# Designing a minibinder for a LysR family substrate-binding protein

The starting design is a 66-residue minibinder that lays one strand and one helix against its target, a LysR family transcriptional regulator substrate-binding protein from Paenibacillaceae.

Target sequence: MNQVLNIEVDLGVGLAMPAMPADERLTRISFYTETYSLYVHRDHPLSGRESVSCDDLRGLAFVMYPQGFYGRDLIDRWSKERGLVIETIMETGSATSLLQLVGAGIGATIQPSRLIESFQSLGIRAVAIDDSPIREMVIMYRNDKYISVAAKAFINKLETSFQTSR

Starting binder: MLFSELLSFKNNDDGVLEITVRPRHASSLIARTILEAIEEVKKLLEKDKRVKVIIYDDDDDDDDLL

Computed backbone of the complex, before any changes:
């Protein structure tokens, strides 16, 4: 499960999978969500689209994180639910390497939409995906534990910092 | 994987607040916001309380925050 439920820590922050079960012993605060986009070389046929569907993704060659990474498992679940087979031809655990491979024209990838902001010089395009995967950042803490002034201040800062940028 | 932890808080018995960060190459927005939140926590603590920040430099695995 996680360190908050095992009473190893007072508060945890991280990325939650959509299938994460509710637990009445935990408070869960969602403070940030982000869509995923298709990343392709700037000359790719799909690069000029406003958005792509699952049908547009069929048959593309992908470079992805390995299985077991949050950003891989989220995509695998999303695609399975929609009957889409992601043909992964290369795996790497580095977002920099993934986008460099896309910029070299080796394949496409599916990554968080704002990742493009860090890699604008690679000659790549991020294209919106219809009904895209969503990553969710959450704060979790146990209901039966004291929440310090410091922890409350931290929670408040995260919540207020993302409220207007959503 | 159902939850990918980025950061956690633990109040130690000796009155020290430990903030553990599992480093990934975060986007500048998320990283800046987390750093600002840590600084606000430090400002709220009395001078007789301490904040210990522990950073685990695991790898260049950045799927959690990029």
């Amino acid at each position: 499960m996680n360190q908050v439920l095992n009473i190893e820590v007072d508060l945890g922050v991280g990325l939650a999978m959509p299938a994460m079960p509710a637990d009445e012993r935990l408070t869960r605060i969602s403070f940030y969500t982000e869509t995923y986009s298709l990343y392709v070389h700037r000359d790719h046929p799909l690069s000029g689209r406003e958005s792509v569907s699952c049908d547009d993704l069929r048959g593309l060659a992908f470079v992805m994180y390995p299985q077991g990474f949050y950003g891989r498992d989220l995509i695998d679940r999303w695609s399975k639910e929609r009957g889409l087979v992601i043909e992964t031809i290369m795996e790497t655990g580095s977002a920099t390497s993934l986008l460099q491979l896309v910029g070299a024209g080796i394949g496409a990838t599916i990554q968080p939409s704002r990742l493009i902001e860090s890699f604008q010089s690679l000659g790549i395009r991020a294209v919106a995906i219809d009904d895209s995967p969503i990553r969710e950042m959450v704060i979790m803490y146990r209901n039966d534990k004291y929440i310090s002034v410091a922890a409350k201040a931290f929670i408040n800062k995260l919540e207020t910092s993302f409220q207007t940028s959503r | 994987m159902l939850f990918s932890e980025l950061l956690s808080f633990k109040n130690n018995d000796d009155g020290v607040l430990e903030i553990t960060v599992r480093p990934r190459h975060a986007s500048s927005l998320i990283a800046r916001t987390i750093l600002e939140a840590i600084e606000e926590v430090k400002k709220l603590l009395e001078k007789d309380k301490r904040v210990k920040v522990i950073i685990y430099d695991d790898d260049d695995d950045d799927d959690d925050l990029l």

The binder's first strand pairs backbone to backbone with the target between D10 and M17. Along it, binder F3 rests on a patch around target M20, V138 and M140, binder L6 meets target M137, and binder L7 and F9 reach target F154. The binder's first helix lies along target A150, F154 and F162, and its E36 forms a salt bridge with target K157.

All structures and binding outcomes here are computational estimates, and none has been measured.

## S4T and I30K

Within the binder, S4T and I30K together decrease predicted affinity for the target. Beforehand, binder S4 pairs with the backbone of target L15 and touches target Y70, while binder I30 rests on target M137. The variant cannot be placed reliably. Lysine may be a poor partner for the nonpolar methionine, but neither change is tested alone. Both are dropped.

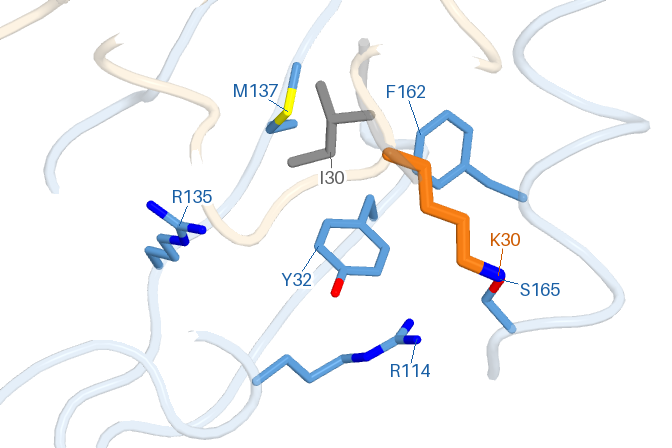
I30K near target Y32, R114, R135, M137 and F162, with the old side chain gray, the new one orange and target residues blue. Dashes in these pictures mark polar contacts in a single prediction; the description keeps to bonds found in a majority of the models.

## M1K, L7M and L65V

Predicted affinity for the M1K, L7M and L65V variant stays about the same. Binder M7 keeps leucine's backbone hydrogen bond to target V13 and its packing against target V13 and F154, suggesting that either nonpolar chain fits. Binder K1 and V65 only graze the target. The starting design is retained.

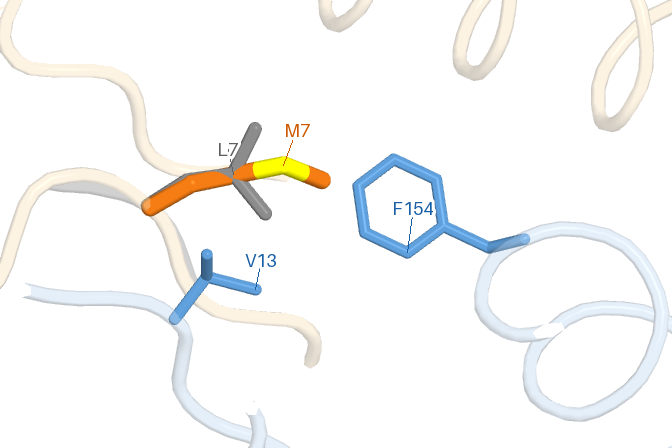
L7M beside target V13 and F154.

## F9L and D63T

With F9L and D63T, the modelled complex holds about as well as before. Like phenylalanine, binder L9 pairs with the backbone of target D10 and L11 and nestles among target L11, A151 and F154, so an aromatic ring appears optional. Binder T63 just brushes target F69. Neither change is kept.

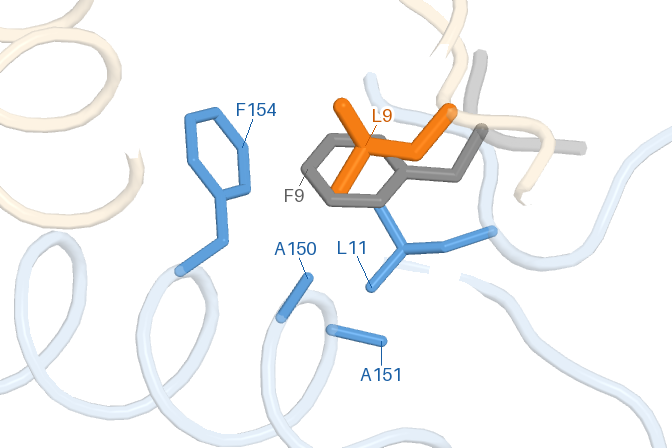
F9L among target L11, A150, A151 and F154.

## L6A, L7R and D62L

Built into the best design so far, L6A, L7R and D62L loosen predicted binding. Both original binder leucines pair with target V13, with L6 covering target G14 and M137 and L7 reaching target F154. Binder D62 has no lasting contact. No dependable arrangement emerges for the variant, perhaps because alanine removes packing while arginine brings charge to a nonpolar surface. The changes are discarded.

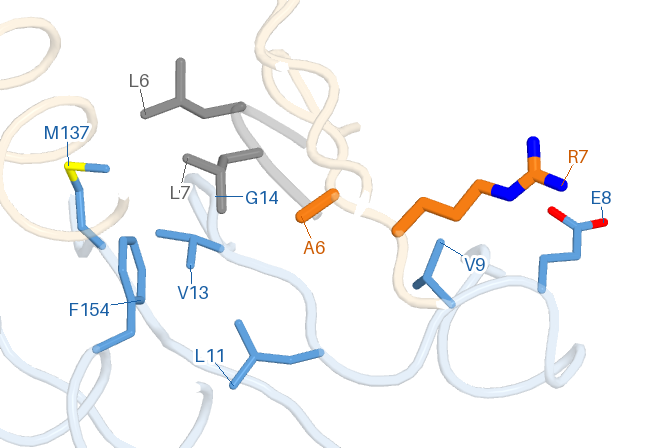
L7R and L6A laid onto the earlier pose, near target V9, L11, V13, G14, M137 and F154.

## E36Q and D60P

The computed outcome of E36Q and D60P is no real change in binding. Neutral binder Q36 gives up the salt bridge to target K157 and only skims that lysine, which suggests the charge pair contributes little. Binder position 60 has no stable contact before or after. The starting design stays.

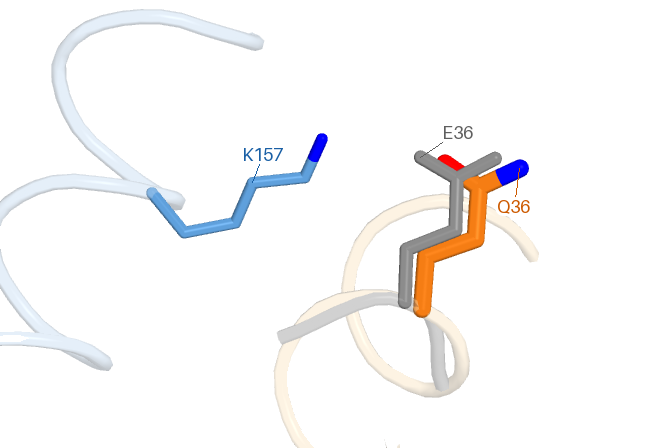
E36Q beside target K157.

## S8I and L29V

For S8I and L29V, the predicted effect is negligible. Binder I8 leans on target V9, as serine does. The shorter binder V29 still touches target R114 but no longer reaches target F162, with no evident net cost. Neither change is carried forward.

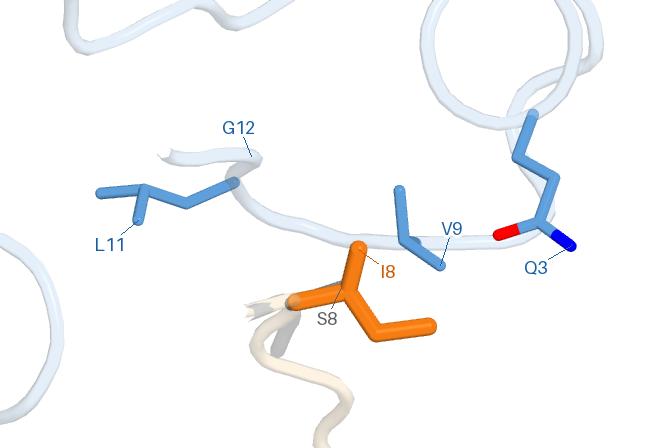
S8I near target Q3, V9, L11 and G12.

## L6A, L29D and D62E

In the binder, L6A, L29D and D62E lower the expected affinity. The variant has no trustworthy placement, so the old contacts are the only guide. Alanine would cover less of target G14 and M137 than binder L6 does, and aspartate would put a charge where binder L29 meets target F162, albeit also near target R114. Both variants containing L6A fare worse, which casts suspicion on it without isolating it. The starting design remains.

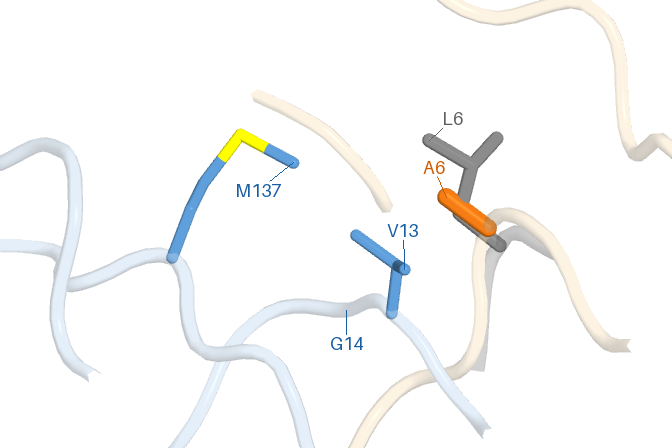
L6A beside target V13, G14 and M137.

## F9N, A37W and L65K

Predicted affinity for the F9N, A37W and L65K variant goes down, and its position on the target is uncertain. Polar asparagine may suit target L11, A151 and F154 poorly compared with binder F9. Tryptophan may also be too bulky where binder A37 sits against target F154 and K157. Binder L65 has no steady contact to lose. None of the changes is kept.

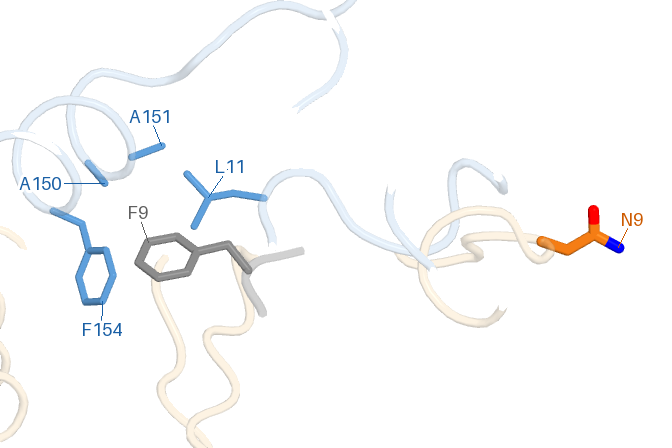
F9N laid onto the earlier pose, among target L11, A150, A151 and F154.

## F9L and L45I

After F9L and L45I, the complex is predicted to be about as stable as before. Binder L9 again reproduces phenylalanine's contacts, and binder I45 stays on target A150. Other packing is reshuffled: binder I34 gains target F162, for instance, while binder A37 loses target F154. These exchanges may balance out, and the starting design stands.

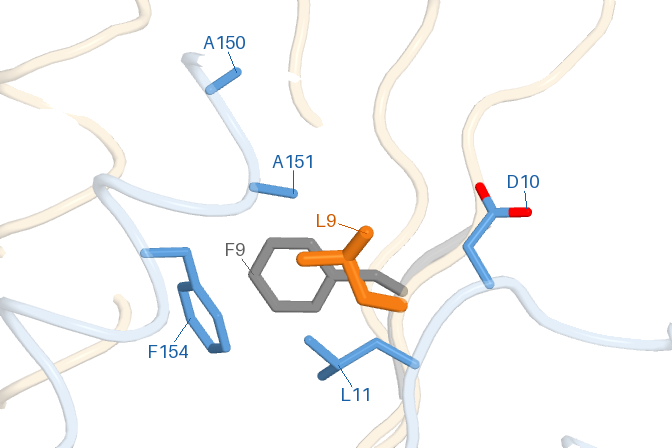
F9L with target D10, L11, A150, A151 and F154.

## F3L and S4L

Introduced into the best design so far, F3L and S4L roughly preserve predicted binding. Binder F3 spans target V13, G14, M20, V138 and M140, whereas leucine only grazes the first two. Binder L4 rests against target L15 but lacks serine's backbone hydrogen bond to it. The contacts do not explain why these losses cost so little. The variant is set aside.

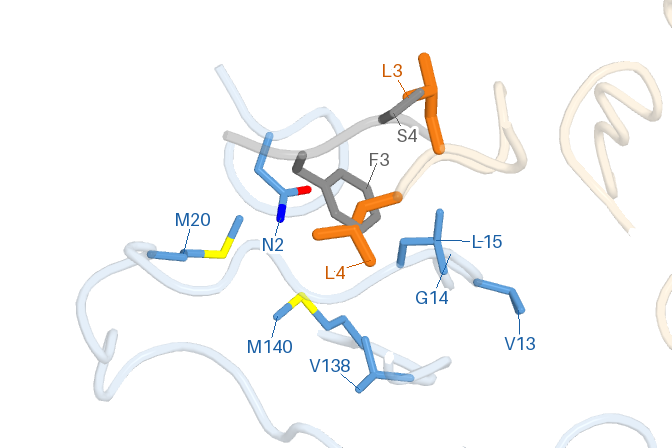
F3L and S4L, with the old binder laid onto the new pose, near target V13, G14, L15, M20, V138 and M140.

## D63I and L66V

The expected result of D63I and L66V is essentially unchanged binding. In the binder's tail, I63 picks up glancing contact with target Y65 and R135, while V66 loses leucine's faint touch on target P112 and R135. Such marginal contacts probably count for little, and neither change is adopted.

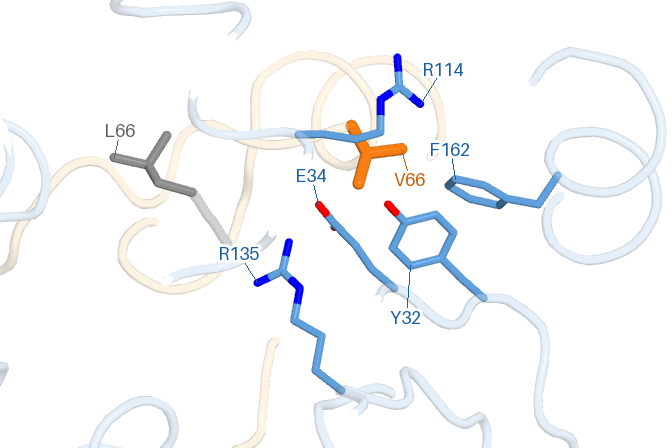
L66V, with the old binder laid onto the new pose, near target Y32, E34, R114, R135 and F162.

## E5D and L6Q

For E5D and L6Q, the computed verdict is detrimental. Binder E5 hardly touches the target, whereas binder L6 lies on target G14 and M137. The variant yields no reliable structure. Together with the L6A variants, this suggests that the site prefers a sizeable nonpolar side chain, although L6 is never changed alone. The starting design is still the best design so far.

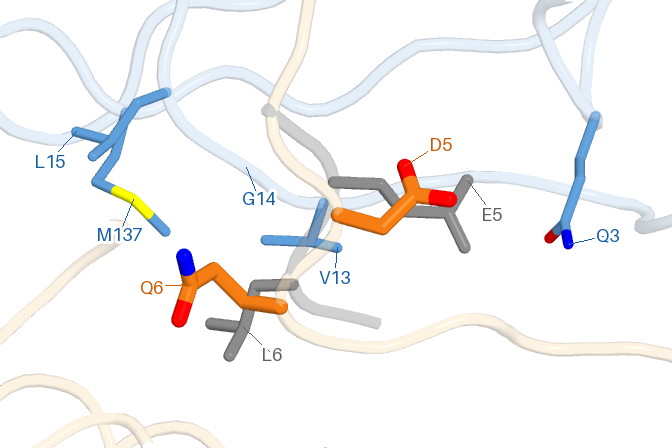
L6Q and E5D near target Q3, V13, G14, L15 and M137.

## L29F and E40G

Within the binder, L29F and E40G do not appreciably alter predicted affinity. Binder F29 keeps target R114 and F162 and adds target Y32 and S165, while binder position 40 still only skims target K157. Binder T33 gains target S161, and binder V41 loses target A150. Glycine's tendency to destabilize helices could offset the ring's wider reach. Neither change is retained.

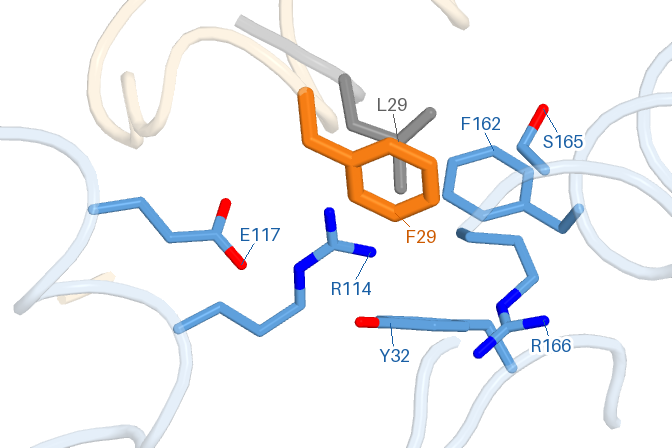
L29F near target Y32, R114, F162 and S165.

## M1F and E5F

Predicted affinity for the M1F and E5F variant goes up. Both positions start with only glancing contacts. Now binder F1 rests on target M20, and binder F5 pairs with the backbone of target V13.

The binder also shifts. Its L2 trades target M17 for L15 as a backbone partner, and its S4 pairs with target V13, so the strand has slid by two residues. A two-residue slide keeps each side chain on the same face of a strand and puts binder F5 about where L7 was. Phenylalanine plausibly suits that nonpolar site better than glutamate would, though the two changes are not separated. This becomes the best design so far.

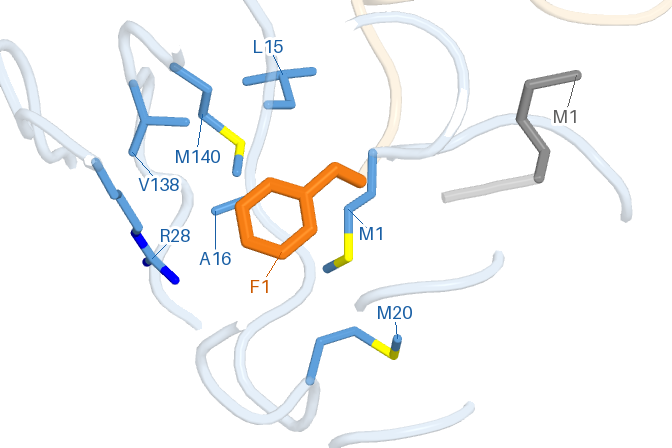
M1F, with the old binder laid onto the new pose, near target L15, A16, M20, V138 and M140.

## S4L, L29R and L66Q

Owing to S4L, L29R and L66Q, the modelled complex strengthens. Binder L4 keeps the backbone bond to target V13 and adds packing on target G14 and M137, the site originally filled by binder L6. The slide may explain why S4L is part of a gain here but not earlier, when it accompanies F3L and faces target L15.

Binder L29 has no lasting contact in the shifted pose, whereas arginine forms a salt bridge with target E34, despite nearby positive charges on target R114 and R135. Binder Q66 gives up leucine's packing on target Y65. Credit cannot be divided, and all three changes carry forward.

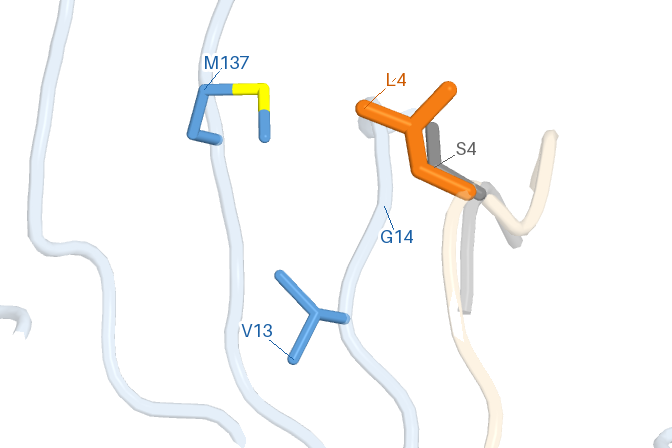
S4L beside target V13, G14 and M137.

## F1M and I30F

Added to the best design so far, F1M and I30F tighten predicted binding. The binder's restored M1 keeps target G14, V138 and M140, exchanging target L15 and A16 for V13 and M20. Binder F30 retains target M137 and F162 and extends to target Y32 and R135, while binder L7 gains packing on target L11. The ring may fill its site more fully, and flexible methionine may fit its own patch better. Both changes are kept.

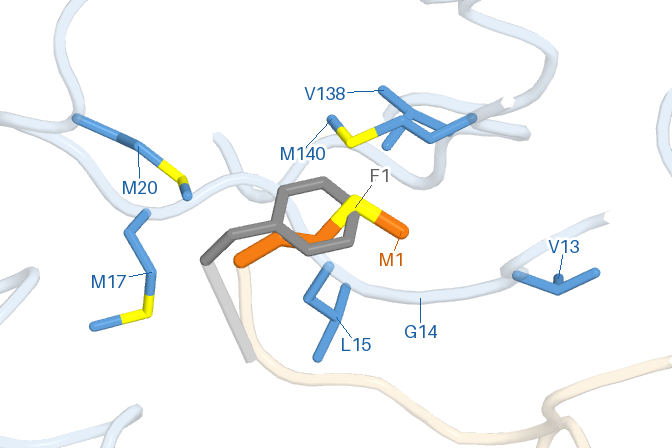
F1M among target V13, G14, L15, M20, V138 and M140.

## F9K and D63W

The predicted outcome of F9K and D63W is a large loss of binding. Binder K9 keeps a backbone hydrogen bond to target D10 but leaves phenylalanine's pocket of target L11, A150, A151 and F154, lying against target D10 and I147 instead. Binder W63 loses aspartate's hydrogen bonds to target Y65 and A95 and its contact with target S94. Binder F3, L6 and D64 also shed contacts. Either the vacated pocket or the loosened tail could be responsible, and both changes are rejected.

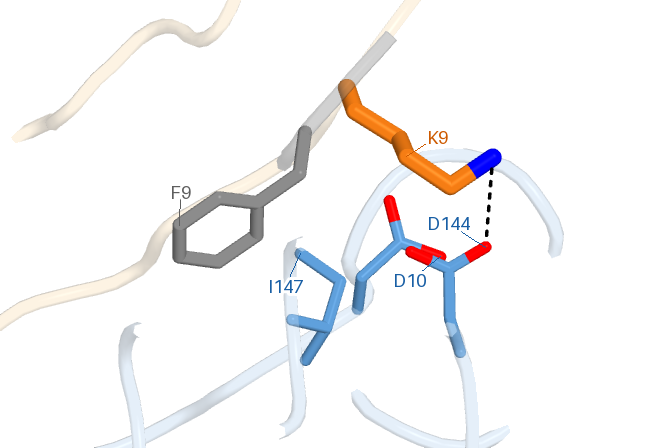
F9K, with the old binder laid onto the new pose, near target D10, D144 and I147.

## The design with S4L, E5F, L29R, I30F and L66Q

The overall best design carries these five changes, with position 1 back to methionine. It is predicted to bind far better than the start, and its interface is modelled with confidence.

Final binder: MLFLFLLSFKNNDDGVLEITVRPRHASSRFARTILEAIEEVKKLLEKDKRVKVIIYDDDDDDDDLQ

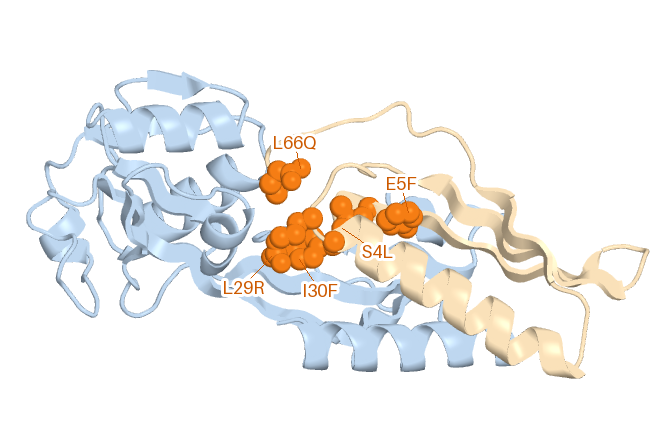
The final complex, with the target pale blue, the binder pale orange and side chains that differ from the start as orange spheres.

## What this target wants from a binder

The predictions favor a binder strand that pairs with the backbone of target D10, L11, V13 and L15 and carries nonpolar side chains. In the final pose, binder M1 covers target M20, V138 and M140, binder L4 covers target G14 and M137, and binder F5 pairs with target V13. Binder L7 and F9 pack against target L11 and F154. These preferences seem to belong to the target's sites, so a change is best judged by where the strand places it.

Beside the strand, the favored design has an aromatic residue at binder position 30, among target Y32, M137 and F162, and a nonpolar helix face, with binder I34, A37, I38 and V41 along target F154 to F162. Polar contacts complete it: binder R29 with target E34, binder E40 with target K157, and binder D63 with target Y65 and A95. Their individual worth is untested.

The predictions disfavor variants that put small, polar or charged side chains against target M137, or polar or charged ones around target L11 and F154, although each of those variants carries other changes too. Swapping similar nonpolar residues or adjusting tail positions that hardly reach the target brings little expected benefit.